# Design review: an antibody Fv against an Allokutzneria acyl-CoA thioester hydrolase

The surface this antibody covers is a charged helix near the C-terminus of an acyl-CoA thioester hydrolase from Allokutzneria, with hydrophobic loop residues alongside it. All structures and binding verdicts here are computed, not measured.

Target sequence: MSPFVTHVHPRWADIDLNRHVNHAVIVTLMEEARGHMLFTDSSPWAGFTDPARGLVVAKLTVDFRAPLDWTGKPVCVRVDVSDLRPATFVMRHTVHCGPTEEDRVAAVGEVLVAGFHVATARPRRLRDDEREFLAKYVVEDVHA

Starting Fv: VH: QVQLQESGAELVRPGASVKLSCKASGYTFSKTYMNWVKQRPGQGLEWIGNIFTLYGETNYNQKFKDKATLTVDKSSNTAYIQLSSPTSEDSAVYYCTRRDDGVYYWGQGTTLTVSA VL: DIQLTQSPALMSASPGEKVTMTCSASSSVGDVYWYQQKPRSSPKPWIYLTSNLASGVPARFSGSGSGTSYSLTISSMEAEDAATYYCQQTDSDPKTFGGGTKLELK

Computed backbone of the complex, before any changes:
Amino acid sequence: MSPFVTHVHPRWADIDLNRHVNHAVIVTLMEEARGHMLFTDSSPWAGFTDPARGLVVAKLTVDFRAPLDWTGKPVCVRVDVSDLRPATFVMRHTVHCGPTEEDRVAAVGEVLVAGFHVATARPRRLRDDEREFLAKYVVEDVHA
Amino acid sequence: QVQLQESGAELVRPGASVKLSCKASGYTFSKTYMNWVKQRPGQGLEWIGNIFTLYGETNYNQKFKDKATLTVDKSSNTAYIQLSSPTSEDSAVYYCTRRDDGVYYWGQGTTLTVSA
Amino acid sequence: DIQLTQSPALMSASPGEKVTMTCSASSSVGDVYWYQQKPRSSPKPWIYLTSNLASGVPARFSGSGSGTSYSLTISSMEAEDAATYYCQQTDSDPKTFGGGTKLELK
């Protein structure tokens, strides 16, 4: 099993006065990266949004470790899954300062995601196929 | 491709606990649900429950929650169903099934006969 | 619990006839699965996710439906198609099966 690795593209308009990608934009880049994983063709979420398969972010925590400079090159983001429970899971995003996993880590974000039924606005359990898909990307077993 | 090999036929007396096995091969055992299904002779199919092999987490059909206990041994890629206090109503073929790429694959079934 | 009602419970068809059997759910489901079972054999995956043919299933078979109404169709009956067919839903626990449609060669 492997973590998911993808690339995202900061824009020159995203930089602050220090020539760094804005911290709020780094959070947006994390969301783009996890969207790359969740909306792949083999995913239960591949058909975009099924109201019965809703997900919601309940909590976001970000540790900013180094400035992210804009270089015009793509930025590597690693995404993995932990704490996969019946109705929730955690997605961990590792944003690198450059286009490879060997580049210095700029930020690490953890997102608590919960199952959500859109029509009733209520929490839902994850379906068997959703949990099986997410399990492919589990790096550490937090239940053991 | 997924292959599921179930244990051989069993003949038991009423009340004697019995444990049936399902060994997975040809694909990753961990990180999936293994399902168990009962079929009595000449009757339809009943879902007993499943187990999420990553954590050993179980879900039971309420009808079977006091009858069946599902477990896994990840080191041997084997799932088990234990039937407590068998009666003639428990005489059936027991199947294990798991989903892969949208398709549910089935073991060959284990026939359990509980003597009257 | 979501109940699946298969209709008819028993049917006969001559070689070459079109066969249609139905699976009705007591509440909406996203997809159903179909299995073929012959005597002394385990059920075989036949149609998955409503309309996809499992490996080795002849092209004369098709599946369709949505919501609470699903069907399996054989465009031209062949002798080897005589079997019992079960539908299943896995959207909601407990997972449930229909009672089966026994298809006999006339």

Numbering runs sequentially along each chain, without an antibody scheme. Each candidate is built on the current lead, initially the starting Fv, and compared with it.

## The helix acids and the patch around target L84

Candidate 1 is heavy-chain R99K, in CDR-H3, where the arginine rests against target D129 and forms a salt bridge with target E132. As far as predicted binding goes, the mutation is detrimental. The lysine only grazes both acids. Since the charge is conserved, arginine's reach or its flat guanidinium group probably matters.

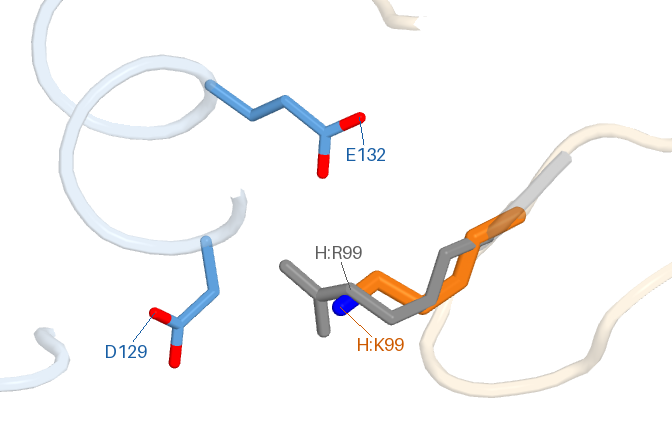
Heavy-chain R99K beside target D129 and E132, with the old side chain gray, the new one orange and target residues blue. Dashes in these pictures mark polar contacts in a single prediction; the discussion ignores those that don't recur across predictions.

Candidate 2 combines heavy-chain F52E and Y55F with light-chain D91S. In CDR-H2, F52 lies against target L84 and R131, and Y55 against target L84 and H143; light-chain D91 brushes target R127. When it comes to this set, predicted binding gets much worse. No reliable pose emerges. Placing a carboxylate against a leucine is a plausible cost, but the three effects cannot be separated.

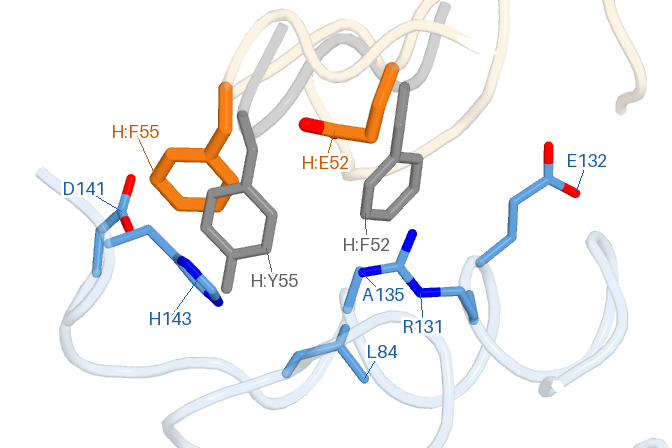
Heavy-chain F52E and Y55F, laid onto the earlier pose near target L84, R131 and H143.

Candidate 3 carries heavy-chain K31M and Y55L with light-chain D91E. Heavy-chain K31 contacts target A135 and hydrogen-bonds to the backbone of target V138, while heavy-chain Y55 and light-chain D91 sit as just described. In terms of modelled binding, this is a large step backward. The Fv cannot be placed with confidence, perhaps because a hydrogen-bond donor and an aromatic ring disappear together.

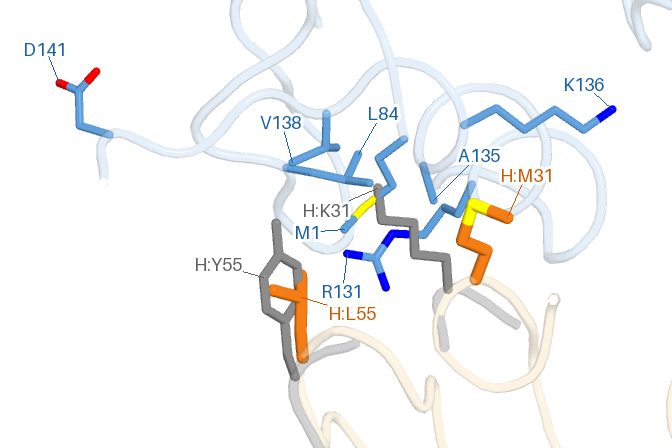
Heavy-chain K31M and Y55L near target L84, A135 and V138.

## CDR-H1 along the helix

Candidate 4 is heavy-chain T32I, at a position in marginal contact with target E132. The mutation is predicted to improve binding, and this becomes the current lead. The isoleucine touches target E132 just as lightly, so its contacts do not explain the gain. It may help shape the loop.

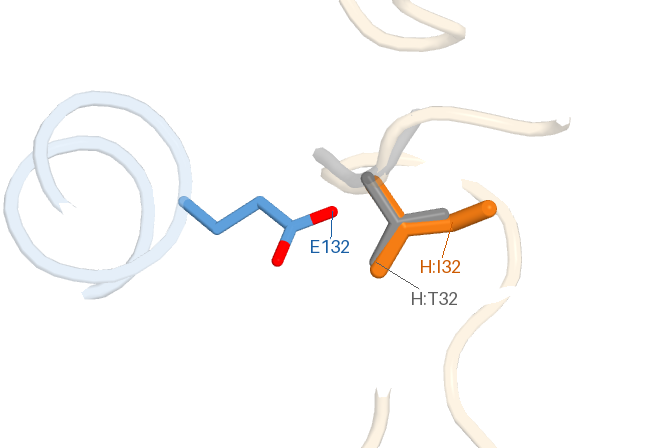
Heavy-chain T32I beside target E132.

Candidate 5 makes heavy-chain K31S, I32L and Y33R. In the current lead, heavy-chain K31 contacts target A135 and bonds to its backbone, and heavy-chain I32 grazes target E132. Heavy-chain Y33 lies across target D128, R131 and E132, with a hydrogen bond to R131 and a backbone hydrogen bond with E132. From what the model says, the set likely diminishes binding. The Fv adopts a different pose: heavy-chain S31 meets target V105, heavy-chain L32 has no stable partner, and heavy-chain R33 pairs with target E101 and touches target E102, close to the like charge of target R78. The relocation suggests that the altered loop no longer suits the helix.

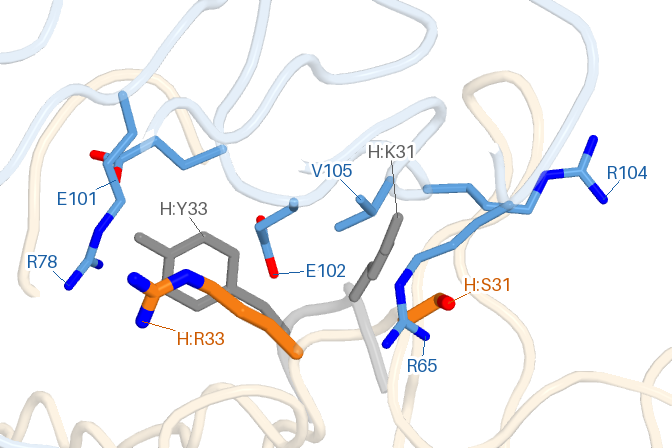
Heavy-chain Y33R and K31S near target R78, E101, E102 and V105, with the old binder laid onto the new pose.

## From target V138 to D128

Candidate 6 is heavy-chain L54K, replacing a CDR-H2 leucine that sits against target V138. Predicted affinity declines sharply from the current lead. The lysine gains a salt bridge with target E140, and light-chain D91 gains one with target R53, but heavy-chain F52 and Y55 both leave target L84. The new ion pairs apparently cannot repay the lost hydrophobic packing.

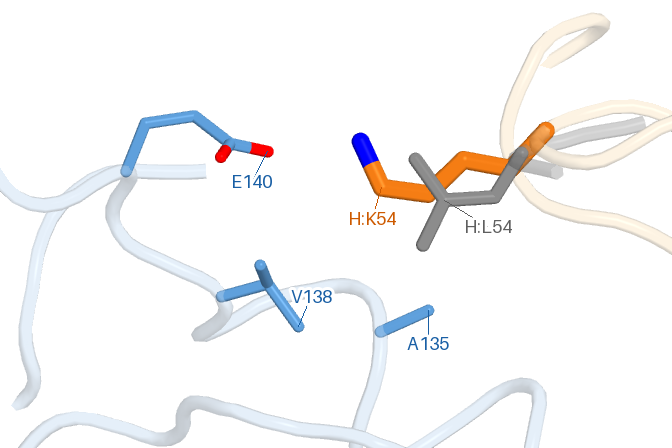
Heavy-chain L54K with target A135, V138 and E140.

Candidate 7 is light-chain K95Y, in CDR-L3, where the lysine forms a salt bridge with target D128. For binding to the target, the computed effect is detrimental. The tyrosine still hydrogen-bonds to that aspartate, which suggests that a neutral donor is a poor substitute for a positive charge here.

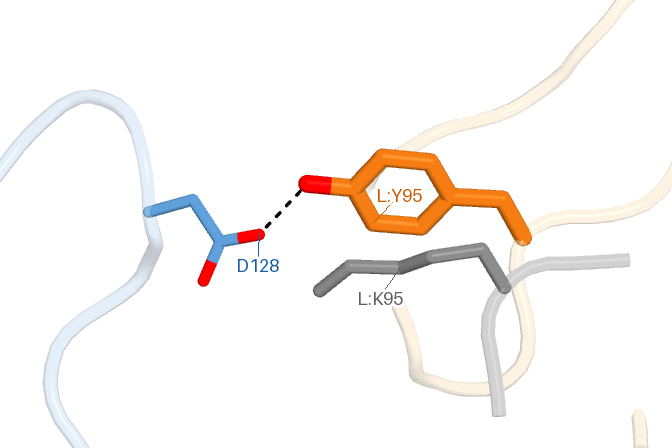
Light-chain K95Y beside target D128.

Candidate 8 is heavy-chain Y33G, at the residue spanning target D128, R131 and E132. With this mutation, modelled binding gets far worse. The glycine makes no lasting contact and the pose shifts. Heavy-chain N50 loses its hydrogen bond to target D128, and heavy-chain E57 its salt bridge with target R131. Heavy-chain Y55 trades target L84 for D83 and R85, while heavy-chain F52 picks up target P86. The tyrosine at position 33 thus seems to hold its neighbours in register on the helix.

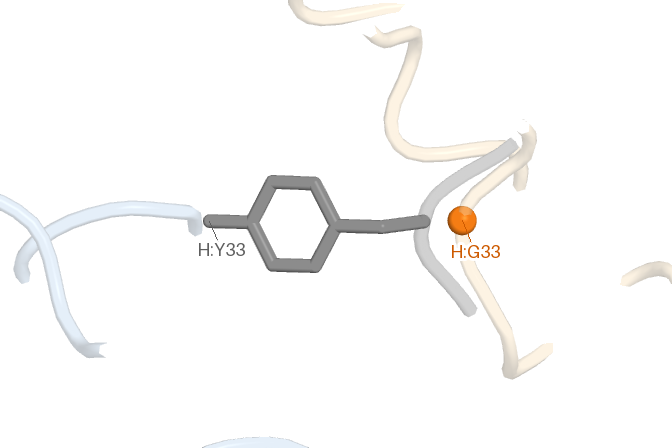
Heavy-chain Y33G, with the old binder laid onto the new pose and no target residue close enough to draw.

Candidate 9 combines heavy-chain L54V, Y55V and R99N. The original residues contact target V138, target L84 and the target pair D129 and E132, respectively. In binding terms, the prediction is a long step back from the current lead. There is no dependable pose to inspect, but all three side chains are shorter and may fail to reach their partners.

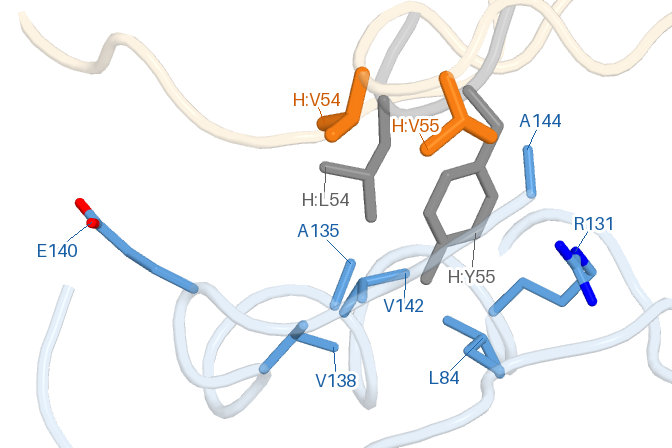
Heavy-chain L54V and Y55V near target L84, R131 and V138.

## The helix end and the loops facing the light chain

Candidate 10 brings heavy-chain K31R and G102S together with light-chain G30S. The lysine contacts target A135 and bonds to its backbone, while neither glycine steadily touches the target. The set is expected to improve binding and becomes the current lead. Heavy-chain R31 lies against target M1 and A135 and hydrogen-bonds to the backbones of target A135 and V138. Light-chain S30 adds hydrogen bonds to target D50 and R127, and heavy-chain S102 remains unengaged. Either group of new contacts could contribute, and neither is tested alone.

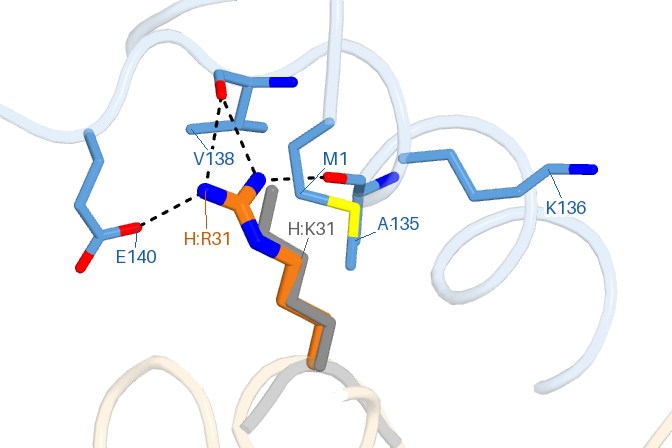
Heavy-chain K31R with target M1, A135 and V138.

Candidate 11 makes heavy-chain G56D with light-chain D31E and D91E. Of these positions, only light-chain D91 engages the target, through packing and a salt bridge with target R127. According to the model, the set likely has little effect on binding, and it is not carried forward. Light-chain E31 forms salt bridges with target R53 and R127, light-chain E91 keeps the aspartate's contacts, and heavy-chain D56 finds no steady partner. Heavy-chain F52 also gains contact with target A135. The cost of desolvating and crowding acidic groups may offset these additions.

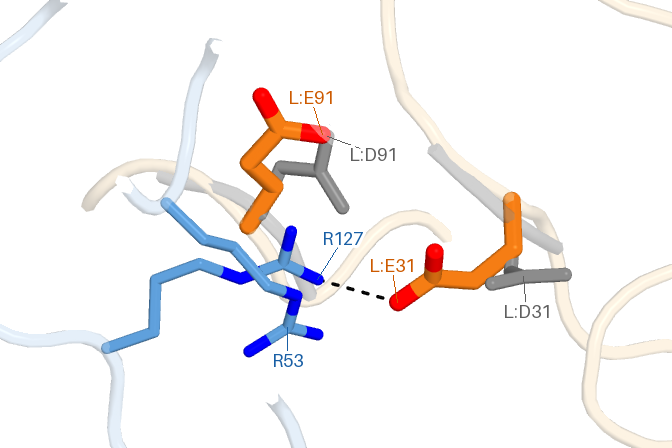
Light-chain D31E and D91E beside target R53 and R127.

Candidate 12 combines heavy-chain Y104F with light-chain V29L and D31E, all at positions without stable target contact. Predicted affinity improves, making this the current lead. Light-chain E31 pairs with target R53, though it also approaches the like charge of target D129. The other two residues still make no steady contact. Because light-chain D31E also appears in the neutral candidate 11, its salt bridge cannot simply take the credit; packing within the Fv may contribute.

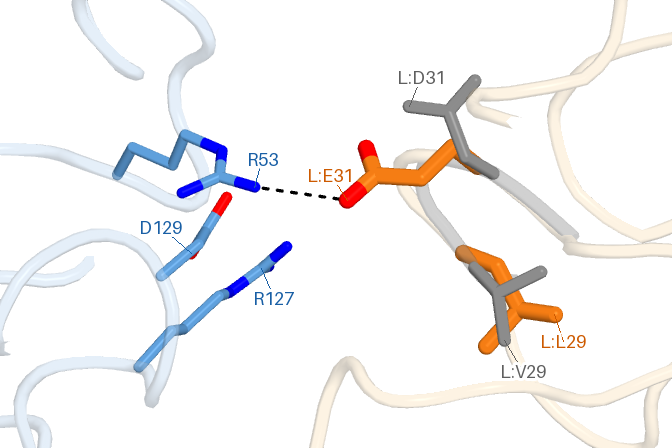
Light-chain D31E and V29L near target R53, R127 and D129.

## The middle of the helix face

Candidate 13 is heavy-chain Y33N, again replacing the ring that covers target D128, R131 and E132. As far as binding goes, the mutation is predicted to be detrimental. The asparagine still touches target D128 and hydrogen-bonds with target E132, but loses target R131. A small polar side chain appears to reproduce only part of what tyrosine does.

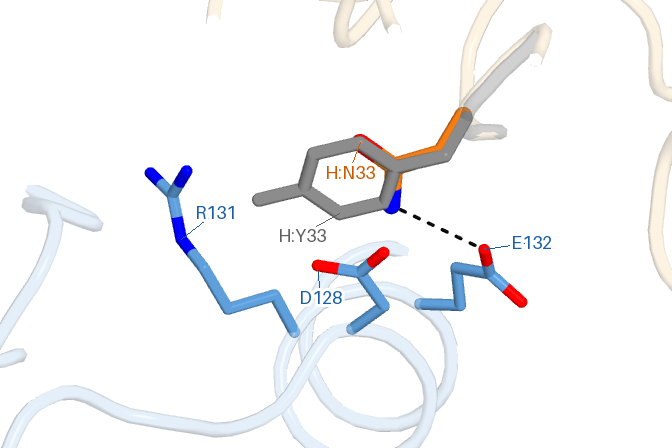
Heavy-chain Y33N with target D128, R131 and E132.

Candidate 14 carries heavy-chain Y33K, Y55I and R99N. The first tyrosine spans the helix, the second contacts target L84, and the arginine engages target D129 and E132. Here, computed binding gets much worse. The pose is too uncertain to read, though the outcome is consistent with the single-mutation losses at heavy-chain positions 33 and 99.

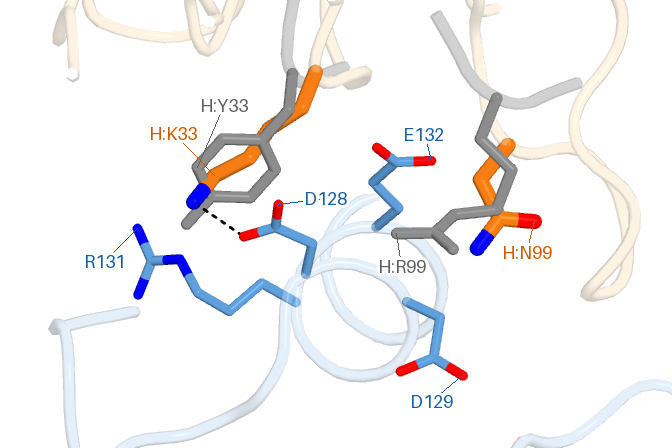
Heavy-chain Y33K and R99N near target D128, D129, R131 and E132.

Candidate 15 makes heavy-chain Y33L, F52Y and R99F, changing the same two helix contacts and the phenylalanine against target L84 and R131. In terms of expected binding, it falls far behind the current lead. Again no trustworthy pose results. Leucine and phenylalanine side chains offer neither hydrogen bonds nor charge, which probably suits this polar helix poorly.

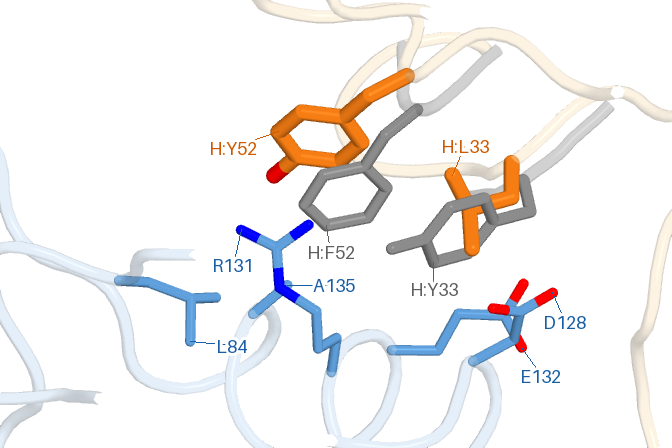
Heavy-chain F52Y and Y33L, laid onto the earlier pose near target L84, D128, R131 and E132.

## CDR-H2 and CDR-L1

Candidate 16 combines heavy-chain N50K and L54F with light-chain S30P. The asparagine hydrogen-bonds to target D128, the leucine contacts target V138, and the serine hydrogen-bonds to target D50 and R127. The set is predicted to impair binding. Heavy-chain K50 forms a salt bridge with target D128 and heavy-chain F54 stays on target V138, but light-chain P30 only skims target R127. Light-chain E31 loses its pairing with target R53 and its proximity to target D129, and light-chain D91 no longer packs against target R127. The losses cluster around the proline, which lacks a hydroxyl and restricts the backbone, making it a likely but unproven cause.

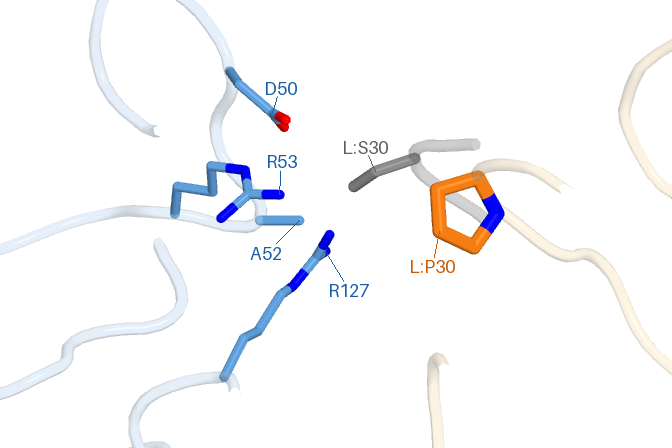
Light-chain S30P with target D50, A52, R53 and R127.

## The whole interface

The best design overall is candidate 12, predicted to bind far better than the starting Fv, with a confidently modelled interface. It carries heavy-chain K31R, T32I, G102S and Y104F, and light-chain V29L, G30S and D31E.

Final Fv: VH: QVQLQESGAELVRPGASVKLSCKASGYTFSRIYMNWVKQRPGQGLEWIGNIFTLYGETNYNQKFKDKATLTVDKSSNTAYIQLSSPTSEDSAVYYCTRRDDSVFYWGQGTTLTVSA VL: DIQLTQSPALMSASPGEKVTMTCSASSSLSEVYWYQQKPRSSPKPWIYLTSNLASGVPARFSGSGSGTSYSLTISSMEAEDAATYYCQQTDSDPKTFGGGTKLELK

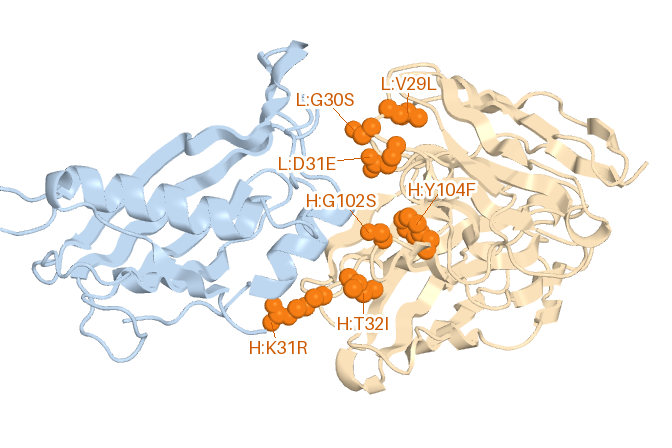
The final complex, with the target pale blue, the binder pale orange and side chains that differ from the start as orange spheres.

The predictions favor a tyrosine at heavy-chain 33 across target D128, R131 and E132, an arginine at heavy-chain 99 for target D129 and E132, and a lysine at light-chain 95 for target D128. They also favor a hydrophobic residue such as leucine at heavy-chain 54 against target V138. Single mutations support each of these choices. The case for aromatic rings at heavy-chain 52 and 55 against target L84 is less direct, and heavy-chain E57, paired with target R131, is never varied.

At the edges, the favored design has an arginine at heavy-chain 31 bonding to target backbone, a serine at light-chain 30 for target D50 and R127, and acids at light-chain 31 and 91 facing target R53 and R127, although none is tested alone. Isoleucine at heavy-chain 32 helps predicted binding with almost no contact.

The predictions argue against shrinking heavy-chain Y33, shortening heavy-chain R99, neutralizing light-chain K95 or placing lysine at heavy-chain 54, and more tentatively against proline at light-chain 30. They do not favor extra salt bridges gained at the expense of the packing on target L84 and V138.